The antibody Fv followed here covered a largely helical surface on a fatty acid desaturase domain-containing protein from Verrucomicrobiota. That surface was rich in lysine and arginine, with a tryptophan and several acidic side chains among them.

Target sequence: MLTDRTKFIRWYVSPYNRLKQIPRGDGAFVALSMGFFLCERYYRIKSNTITQHNKTEPFLKKAAWDFDCDLKLFRHFWFLFRHGMQHQGQPKKKIKDYQLGGKTYRYKWMIGAEFGERPSLCVNNGRKIIAINPWKFTRFMLTRFIRNPEILRRSISHSLGDIFPLPPGCQCSEKPY

Starting Fv: VH: EVQLQESGPSLVKPSQTLSLTCSVTGDSITIFLRSWIRKFPGNKLEYMGYISPSGVTLYHPSLKSRISITRDTSKNQHYLQLSSVTTEDTATYYCANLELGYWGEGTLVTVSA VL: DIVLTQSPATLSVTPGDSVSLSCRASQSIDNSLHWYQQKSHESPRLLIKYANTRASGIPSRFSGSGSGTDFTLSINSVETEDFGMYFCQQDYDKLLTFGGGTKLEIK

Structure prediction before any mutation:
């Protein structure tokens, strides 16, 4: 049986390192998607919202705190990038903020190695841009998991199984009963 | 294995600055918040403040005019300075990583003439 | 400041008794409440994180419950090594605070 630390290294850290080796940064969106999944898992454990899937503000508050990021900016970053990447493979261009009365906000987005681990707001010719370093953001989360054995244990023991052959006698079907 | 160790003078005169060092081994001080806490006679704990992974500080409002928390990432140390001390600052001082529940051994600092 | 009020201030028990220690927050803090034990001449030891999650290596006789404003640390069948101070601590707000403590002592 693999240890929780070994599972995390093999399944998240090692793939992240291989994505970084792809030329021209072509692995960046995949790495960023991993960062979002890890960030949500980490902070849902810290906020005890793992089973409360429709509650996002409690974990966003904890995450923004650890990133030293303004909560409004972190929330807008999350909805722009996380939701857009989940549904269309790239960040959105507008979001609604239900903590601020459902107002619509419009942003351009950027990713690049020149940015930091936390989201930043840039203004260029009146245009608002939310920017992130996808590698530093994801590494921030990988490092926090590896160095927090209690959250690592809860994340692996409750969410991930072993990658092994099916036990003897197990049968699988692509058709429902 | 993670270890935190406070060091500094055990006796400080009133009006001087109390200066303490937290030396950390087995963990990087740039990953989690690094906190200072003190325990007064009578077993009362007071949270003094933190320094974040990015170097942002937060201080207890009652101490804000007198406290400074800094760090040296190359030495993996963080520091507490408390200026203009009085006898009411006599306490055992701890450094801690409260996210993981790691505390130093604590160091008693007595403020007396 | 978020004020944490612990009660009772002192709890005298015989080994083998089961006890409950209370921590009440001055505002809702969700599950952001943690419990520490501190024995004489030792540093605080983390018992419970996030109201109900036992830290690694903590015996199963310790358990935590509650959310919002009312939190309880329970010790099922107190052992002689359990005597000492117990503190609750919150990190709902960036200004962390501790409770005043409960002393668990032998009757």
């Amino acid at each position: 049986m693999l240890t929780d630390r070994t599972k995390f290294i093999r399944w998240y850290v090692s793939p992240y390192n291989r994505l970084k080796q792809i030329p021209r940064g072509d692995g960046a969106f995949v790495a960023l998607s991993m960062g979002f999944f890890l960030c949500e898992r980490y902070y849902r454990i810290k906020s005890n919202t793992i089973t409360q899937h429709n509650k996002t503000e409690p974990f966003l508050k904890k995450a923004a705190w650890d990133f030293d990021c303004d909560l409004k900016l972190f929330r807008h970053f999350w909805f722009l990038f996380r939701h857009g990447m989940q549904h269309q493979g790239q960040p959105k261009k507008k979001i609604k903020d239900y903590q601020l009365g459902g107002k619509t906000y419009r942003y351009k987005w950027m990713i690049g190695a020149e940015f930091g681990e936390r989201p930043s707001l840039c203004v260029n010719n009146g245009r608002k841009i939310i920017a992130i370093n996808p590698w530093k953001f994801t590494r921030f989360m990988l490092t926090r998991f590896i160095r927090n054995p209690e959250i690592l244990r809860r994340s692996i023991s409750h969410s991930l199984g072993d990658i092994f052959p099916l036990p003897p006698g197990c049968q699988c079907s692509e058709k429902p009963y | 294995e993670v270890q935190l160790q406070e060091s500094g003078p055990s006796l400080v005169k009133p009006s001087q600055t109390l200066s303490l060092t937290c030396s950390v081994t087995g963990d990087s001080i740039t990953i989690f918040l690094r906190s200072w806490i003190r325990k007064f006679p009578g077993n009362k704990l007071e949270y003094m403040g933190y320094i974040s992974p990015s170097g942002v500080t937060l201080y207890h409002p009652s101490l804000k005019s007198r406290i400074s928390i800094t760090r040296d990432t190359s030495k993996n140390q963080h520091y507490l300075q408390l200026s203009s001390v009085t006898t009411e600052d006599t306490a055992t001082y701890y450094c801690a990583n409260l996210e993981l529940g790691y505390w130093g051994e604590g160091t008693l600092v007595t403020v007396s003439a | 400041d978020i004020v944490l009020t612990q009660s009772p201030a002192t709890l005298s028990v015989t080994p083998g008794d089961s006890v409950s220690l209370s921590c009440r927050a001055s505002q809702s803090i969700d599950n952001s409440l943690h419990w520490y034990q501190q024995k004489s001449h030792e540093s605080p030891r983390l018992l419970i994180k996030y109201a109900n999650t036992r830290a690694s290596g903590i015996p199963s006789r310790f358990s935590g419950s509650g959310s919002g404003t009312d939190f309880t640390l329970s010790i099922n069948s107190v052992e002689t090594e359990d005597f000492g101070m117990y503190f609750c601590q919150q990190d709902y707000d960036k200004l962390l605070t501790f409770g005043g403590g409960t002393k668990l002592e032998i009757k």

Binder residues carry the prefix HC (heavy chain) or LC (light chain), and residues without a prefix belong to the target. Numbering runs sequentially along each chain rather than following an antibody scheme. Every structure and outcome came from computation, and no affinity was measured.

At the start, the HC loops reached from W65 and D68 to the helix bearing R144 and R147, while the LC lay against K46, K62, W65 and R154. Each mutant was made from, and compared with, the best design so far, called the template.

## Mutant 1: HC L100→P

HC L100, in the third HC loop, rested against N148. With proline there, computed binding was essentially unchanged, and the template was kept. The proline only grazed R147 and N148, while the backbone of LC R54 gained a hydrogen bond to R153. The leucine's packing may have mattered little, or the new bond offset its loss.

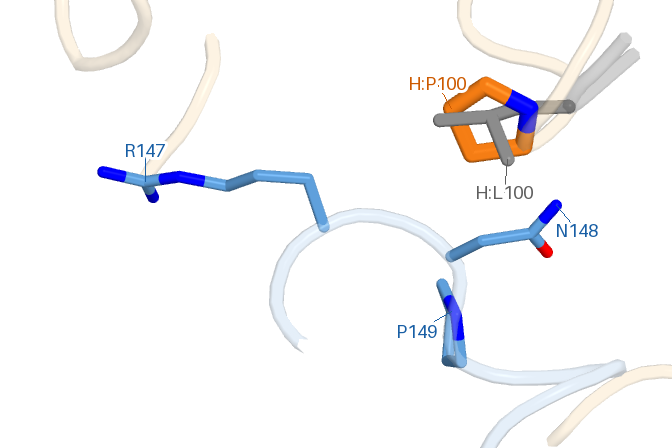
HC L100→P beside R147, N148 and P149, with the old side chain gray, the new one orange and target residues blue. The close-ups each come from a single predicted structure, whose polar contacts are dashed; the discussion ignores those that don't recur across predictions.

## Mutant 2: HC F32→W and LC K94→V

HC F32 lay against R144 and R147, and LC K94 against W65. Computed binding fell sharply. The mutant could not be placed reliably on the target, so neither the larger ring nor the shorter valine could be singled out as the cause.

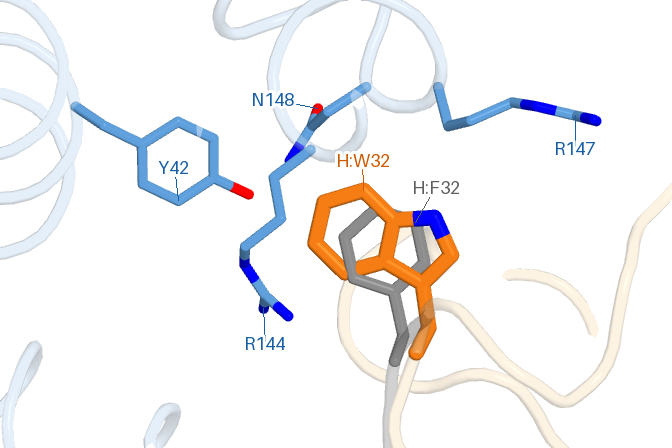
HC F32→W overlaid on the template's pose, near Y42, R144, R147 and N148.

## Mutant 3: HC E99→V and LC T53→V

HC E99 formed salt bridges with K46 and R144 and hydrogen bonds with Y42 and N148, despite lying near the acidic D66. LC T53 hydrogen-bonded to R154. The pair of valines was predicted to impair binding severely, and no dependable pose emerged. Stripping polar partners from a charged surface was a plausible cause.

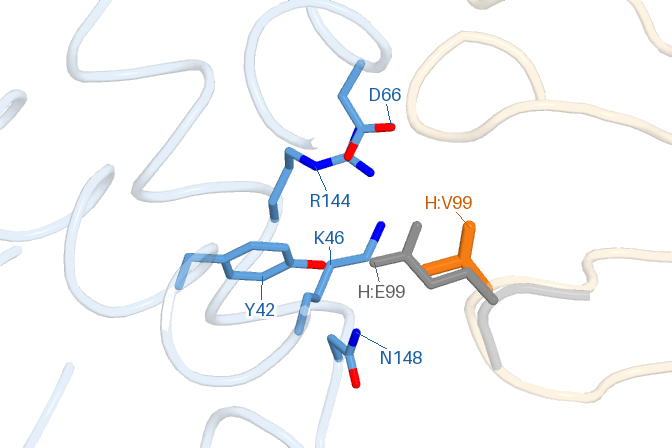
HC E99→V overlaid on the template's pose, among Y42, K46, D66, R144 and N148.

## Mutant 4: LC T53→Q

LC T53, the partner of R154 in the second LC loop, was now replaced alone. Computed binding went up, and this mutant became the template. Glutamine both hydrogen-bonded to R154 and packed against it, probably helped by its longer reach. Hydrogen bonds also appeared from LC N52 to N48 and from the LC S56 backbone to E150, although HC D27 lost its salt bridge with R147.

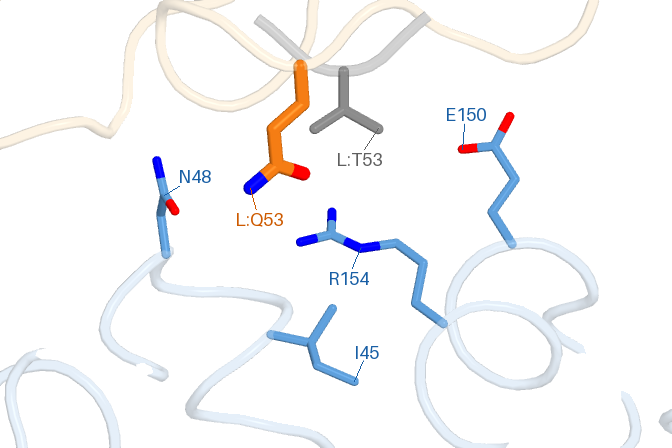
LC T53→Q with I45, N48, E150 and R154.

## Mutant 5: HC P53→R and LC L96→I

HC P53 only brushed R144, while LC L96 sat against W65. The mutant was expected to be a stronger binder, and both substitutions were carried forward. Arginine formed a salt bridge with E117 and leaned on F140, and isoleucine preserved the W65 contact. The new interactions pointed toward arginine, though this pair could not separate the contributions.

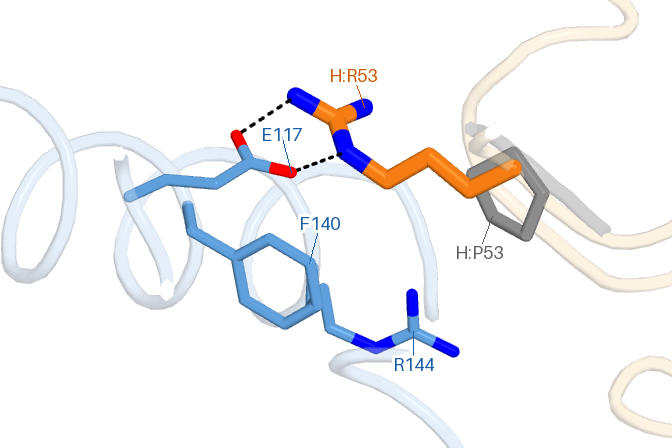
HC P53→R with E117, F140 and R144.

## Mutant 6: HC R53→P and LC Q53→T

In the template, HC R53 engaged E117 and F140, and LC Q53 lay along R154. Restoring both starting residues lowered computed binding. Threonine hydrogen-bonded to R154, but proline merely skimmed R144, suggesting that the missing E117 and F140 contacts contributed to the decline.

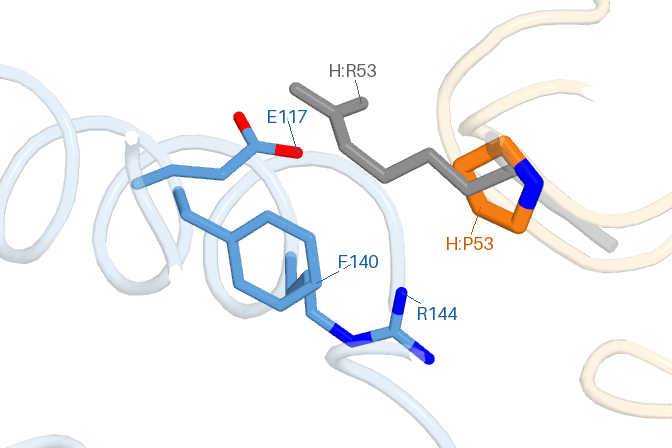
HC R53→P with E117, F140 and R144.

## Mutant 7: HC E99→W and LC S32→K

HC E99 paired with K46 and hydrogen-bonded to Y42 and N148, while LC S32 hydrogen-bonded to K62. A far weaker binder was predicted, with no trustworthy pose. Tryptophan may have crowded a polar site, and lysine may have repelled K62.

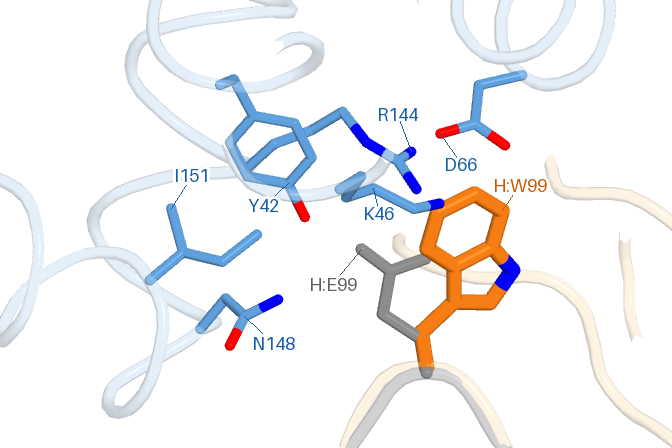
HC E99→W overlaid on the template's pose, among Y42, K46, D66, R144, N148 and I151.

## Mutant 8: HC S54→R and HC E99→A

HC S54 hydrogen-bonded to D68, and HC E99 held Y42, K46 and N148. Computed binding dropped steeply. Arginine reached E117 and packed against D68 and R118, but brought its positive charge close to that of R118. Alanine made no lasting contact, and the links from HC L33 to W65 and LC S56 to E150 disappeared. Every mutant lacking HC E99 had fared badly, suggesting a need for its carboxylate, although each carried a second substitution.

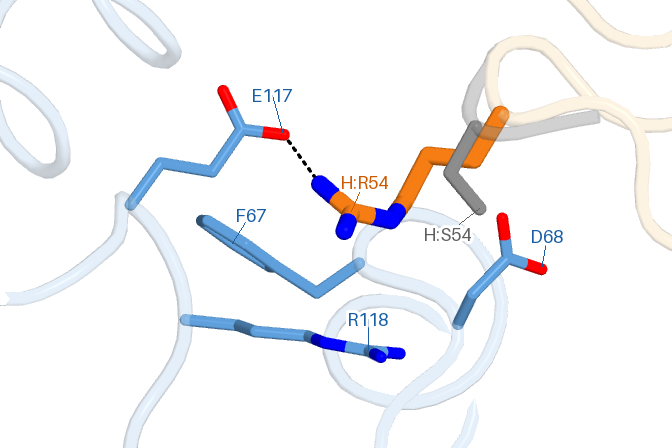
HC S54→R with F67, D68, E117 and R118.

## Mutant 9: HC S52→G and HC Y102→E

HC S52 hydrogen-bonded to D68, whereas HC Y102 scarcely reached P149. Together the substitutions were predicted to impair binding greatly. Neither new residue held a stable contact, and losses elsewhere included the salt bridge from LC D91 to K62. Glycine removed a hydroxyl and may have loosened the loop, but its share of the effect was unknown.

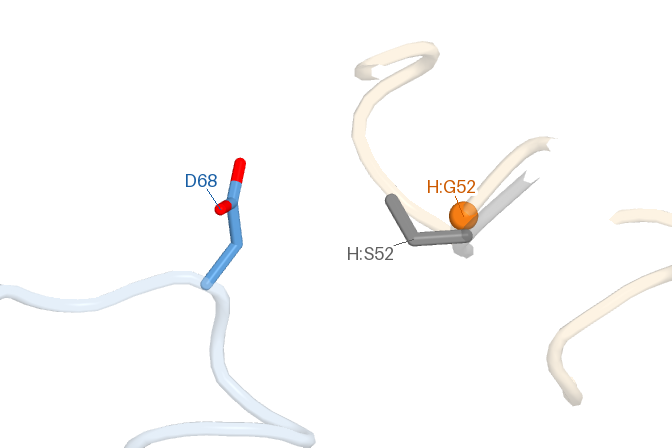
HC S52→G beside D68.

## Mutant 10: HC D27→N and LC I96→E

In this template HC D27 again formed a salt bridge with R147, and LC I96 touched W65. The mutant was expected to be a much weaker binder, and its placement was uncertain. Neutralizing the partner of R147 could have been costly, as could burying a carboxylate beside the tryptophan.

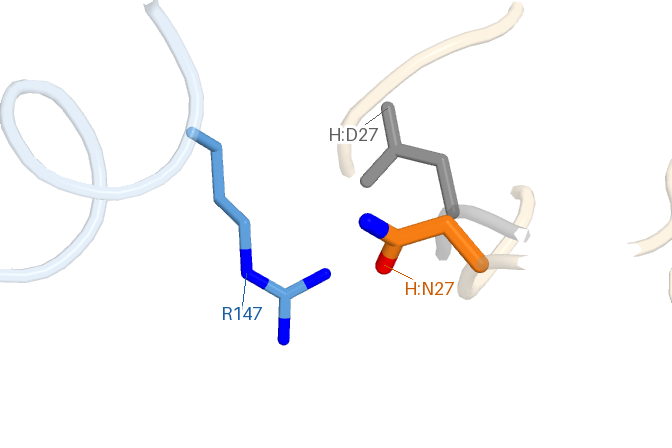
HC D27→N overlaid on the template's pose, beside R147.

## Mutant 11: HC F32→Q

The ring of HC F32, in the first HC loop, rested on R144 and R147. This substitution alone sent computed binding far down. Glutamine made only glancing contact with R144, and a new hydrogen bond from HC S54 to R118 did not compensate. The long arginine side chains apparently favored a flat, nonpolar face to lie against.

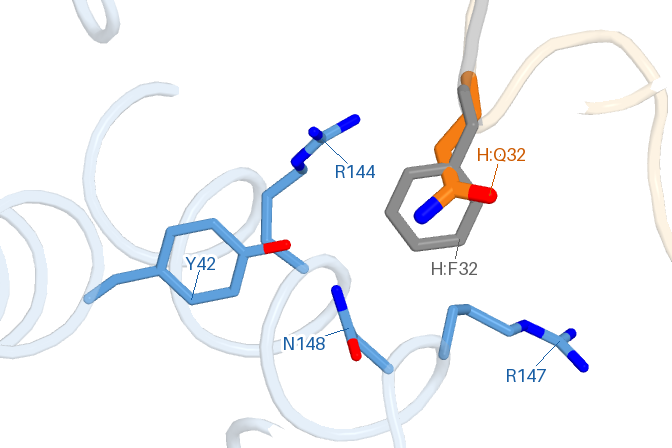
HC F32→Q with Y42, R144, R147 and N148.

## Mutant 12: HC Y50→I

HC Y50 both packed against W65 and hydrogen-bonded to it. A large fall in computed binding followed. Isoleucine made no persistent contact, and HC V56 and HC E99 lost interactions, although LC N31 and LC Y50 gained some. Hydrophobicity alone seemed unable to replace the reach, ring and hydroxyl of tyrosine.

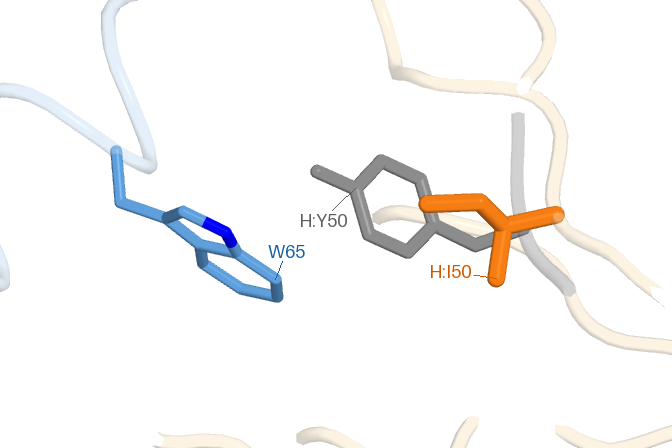
HC Y50→I beside W65.

## Mutant 13: HC R53→P

HC R53, which bridged to E117 and lay on F140, was reverted by itself. The substitution was predicted to impair binding. Proline again only brushed R144. Because LC Q53 and LC I96 stayed in place, this comparison isolated a benefit from arginine, most likely through its reach to E117 and F140.

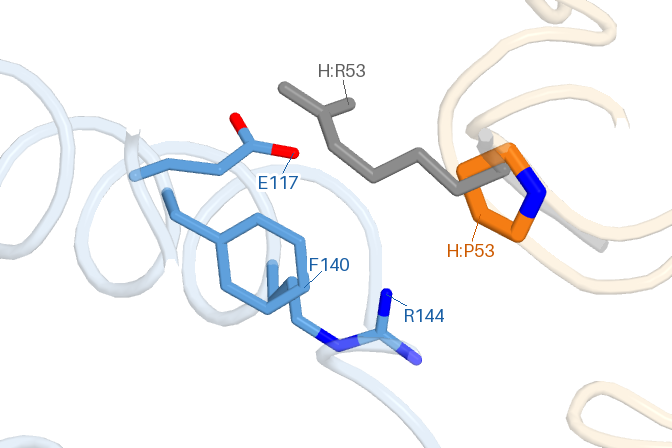
The single substitution HC R53→P with E117, F140 and R144.

## Mutant 14: LC N52→G

LC N52 made only marginal contact with N48 in this template. Computed binding held about level, and the substitution was not adopted. Glycine made no consistent contact, so the asparagine had probably contributed little.

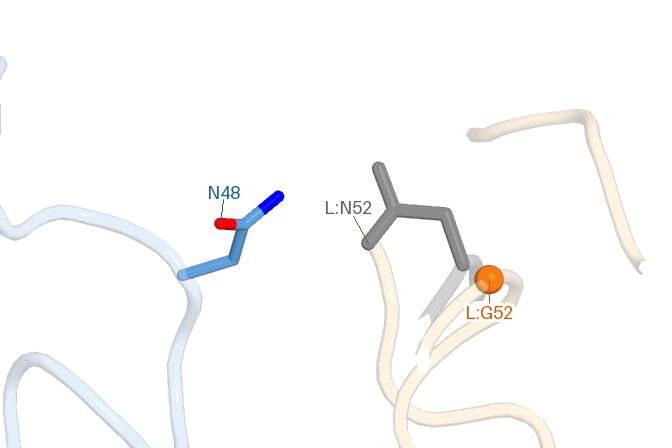
LC N52→G beside N48.

## Mutant 15: HC V56→R

HC V56, in the second HC loop, sat against D68. The mutant was expected to be a weaker binder. Arginine kept that packing and added a hydrogen bond to the D68 backbone, but it also approached R118. Repulsion between the positive charges may have outweighed the added bond.

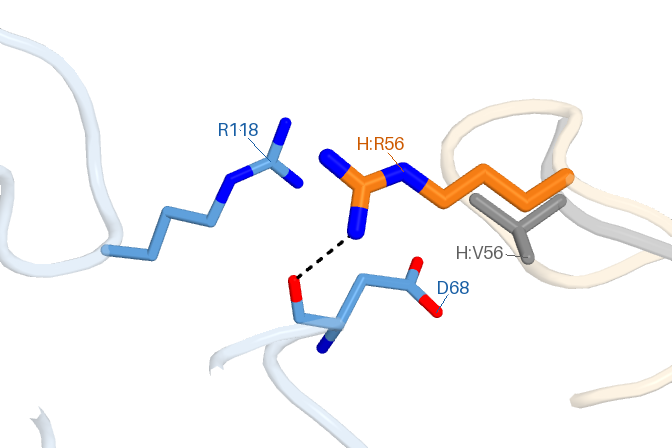
HC V56→R with D68 and R118.

## Mutant 16: HC L33→R

HC L33, in the first HC loop, packed against W65. Arginine was predicted to improve binding, and the mutant became the template. The new side chain retained the W65 contact and formed a salt bridge with D66. LC N31 shifted from N48 toward K46 and S47, while HC E99 lost its packing against K46 and LC D91 its backbone hydrogen bond to K62. Arginine probably suited the site because its hydrocarbon stem could stand in for leucine while its tip met the acid.

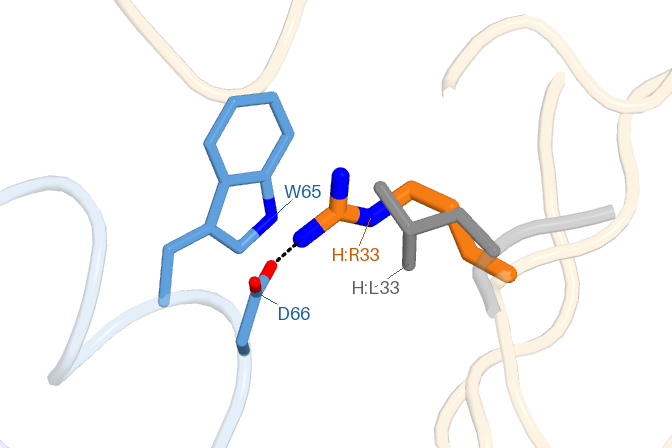
HC L33→R with W65 and D66.

## Mutant 17: LC K94→W

LC K94, in the third LC loop, lay alongside W65. Computed binding went down sharply. The new tryptophan still touched W65, and HC E99 gained a salt bridge with R144, so the contacts did not explain the loss.

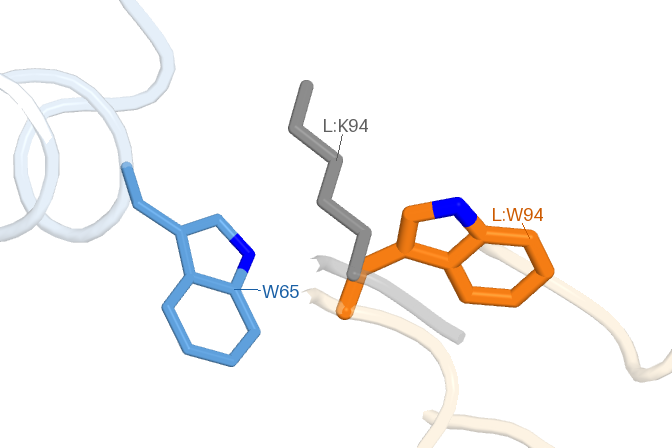
LC K94→W beside W65.

## The final design and the target's preferences

Mutant 16 was the best design overall, combining HC L33→R, HC P53→R, LC T53→Q and LC L96→I. It was expected to be a far stronger binder than the starting Fv, and its interface was modelled with confidence.

Final Fv: VH: EVQLQESGPSLVKPSQTLSLTCSVTGDSITIFRRSWIRKFPGNKLEYMGYISRSGVTLYHPSLKSRISITRDTSKNQHYLQLSSVTTEDTATYYCANLELGYWGEGTLVTVSA VL: DIVLTQSPATLSVTPGDSVSLSCRASQSIDNSLHWYQQKSHESPRLLIKYANQRASGIPSRFSGSGSGTDFTLSINSVETEDFGMYFCQQDYDKLITFGGGTKLEIK

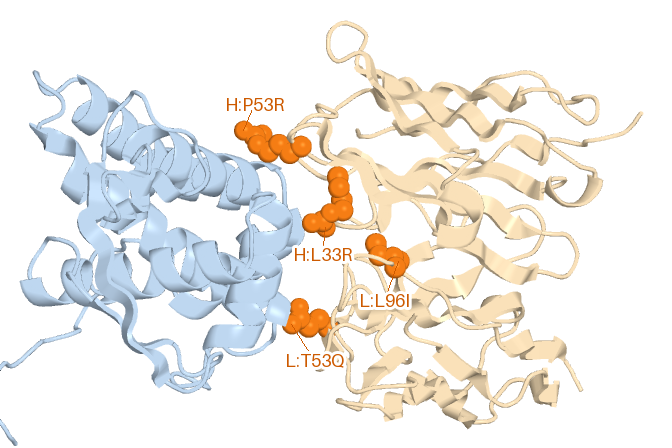
The final complex, with the target pale blue, the binder pale orange and side chains that differ from the start as orange spheres.

The predictions favored long side chains that combined packing with a polar interaction: HC R33 against W65 and D66, HC R53 against F140 and E117, and LC Q53 against R154. They also favored keeping the aromatic rings of HC F32, on R144 and R147, and HC Y50, on W65. Support was less direct for the acids HC E99 and HC D27 facing K46 and R147, the hydroxyls of HC S52, HC S54 and LC S32, and an aliphatic residue at LC position 96, since these were changed only in pairs.

The predictions disfavored arginine close to R118, loss of those aromatic rings, and tryptophan in place of LC K94. HC L100 and LC N52 tolerated the replacements tried, without gain. On this mostly basic surface, added positive charge was predicted to help where it reached an acidic residue while staying clear of the target's own positive charges.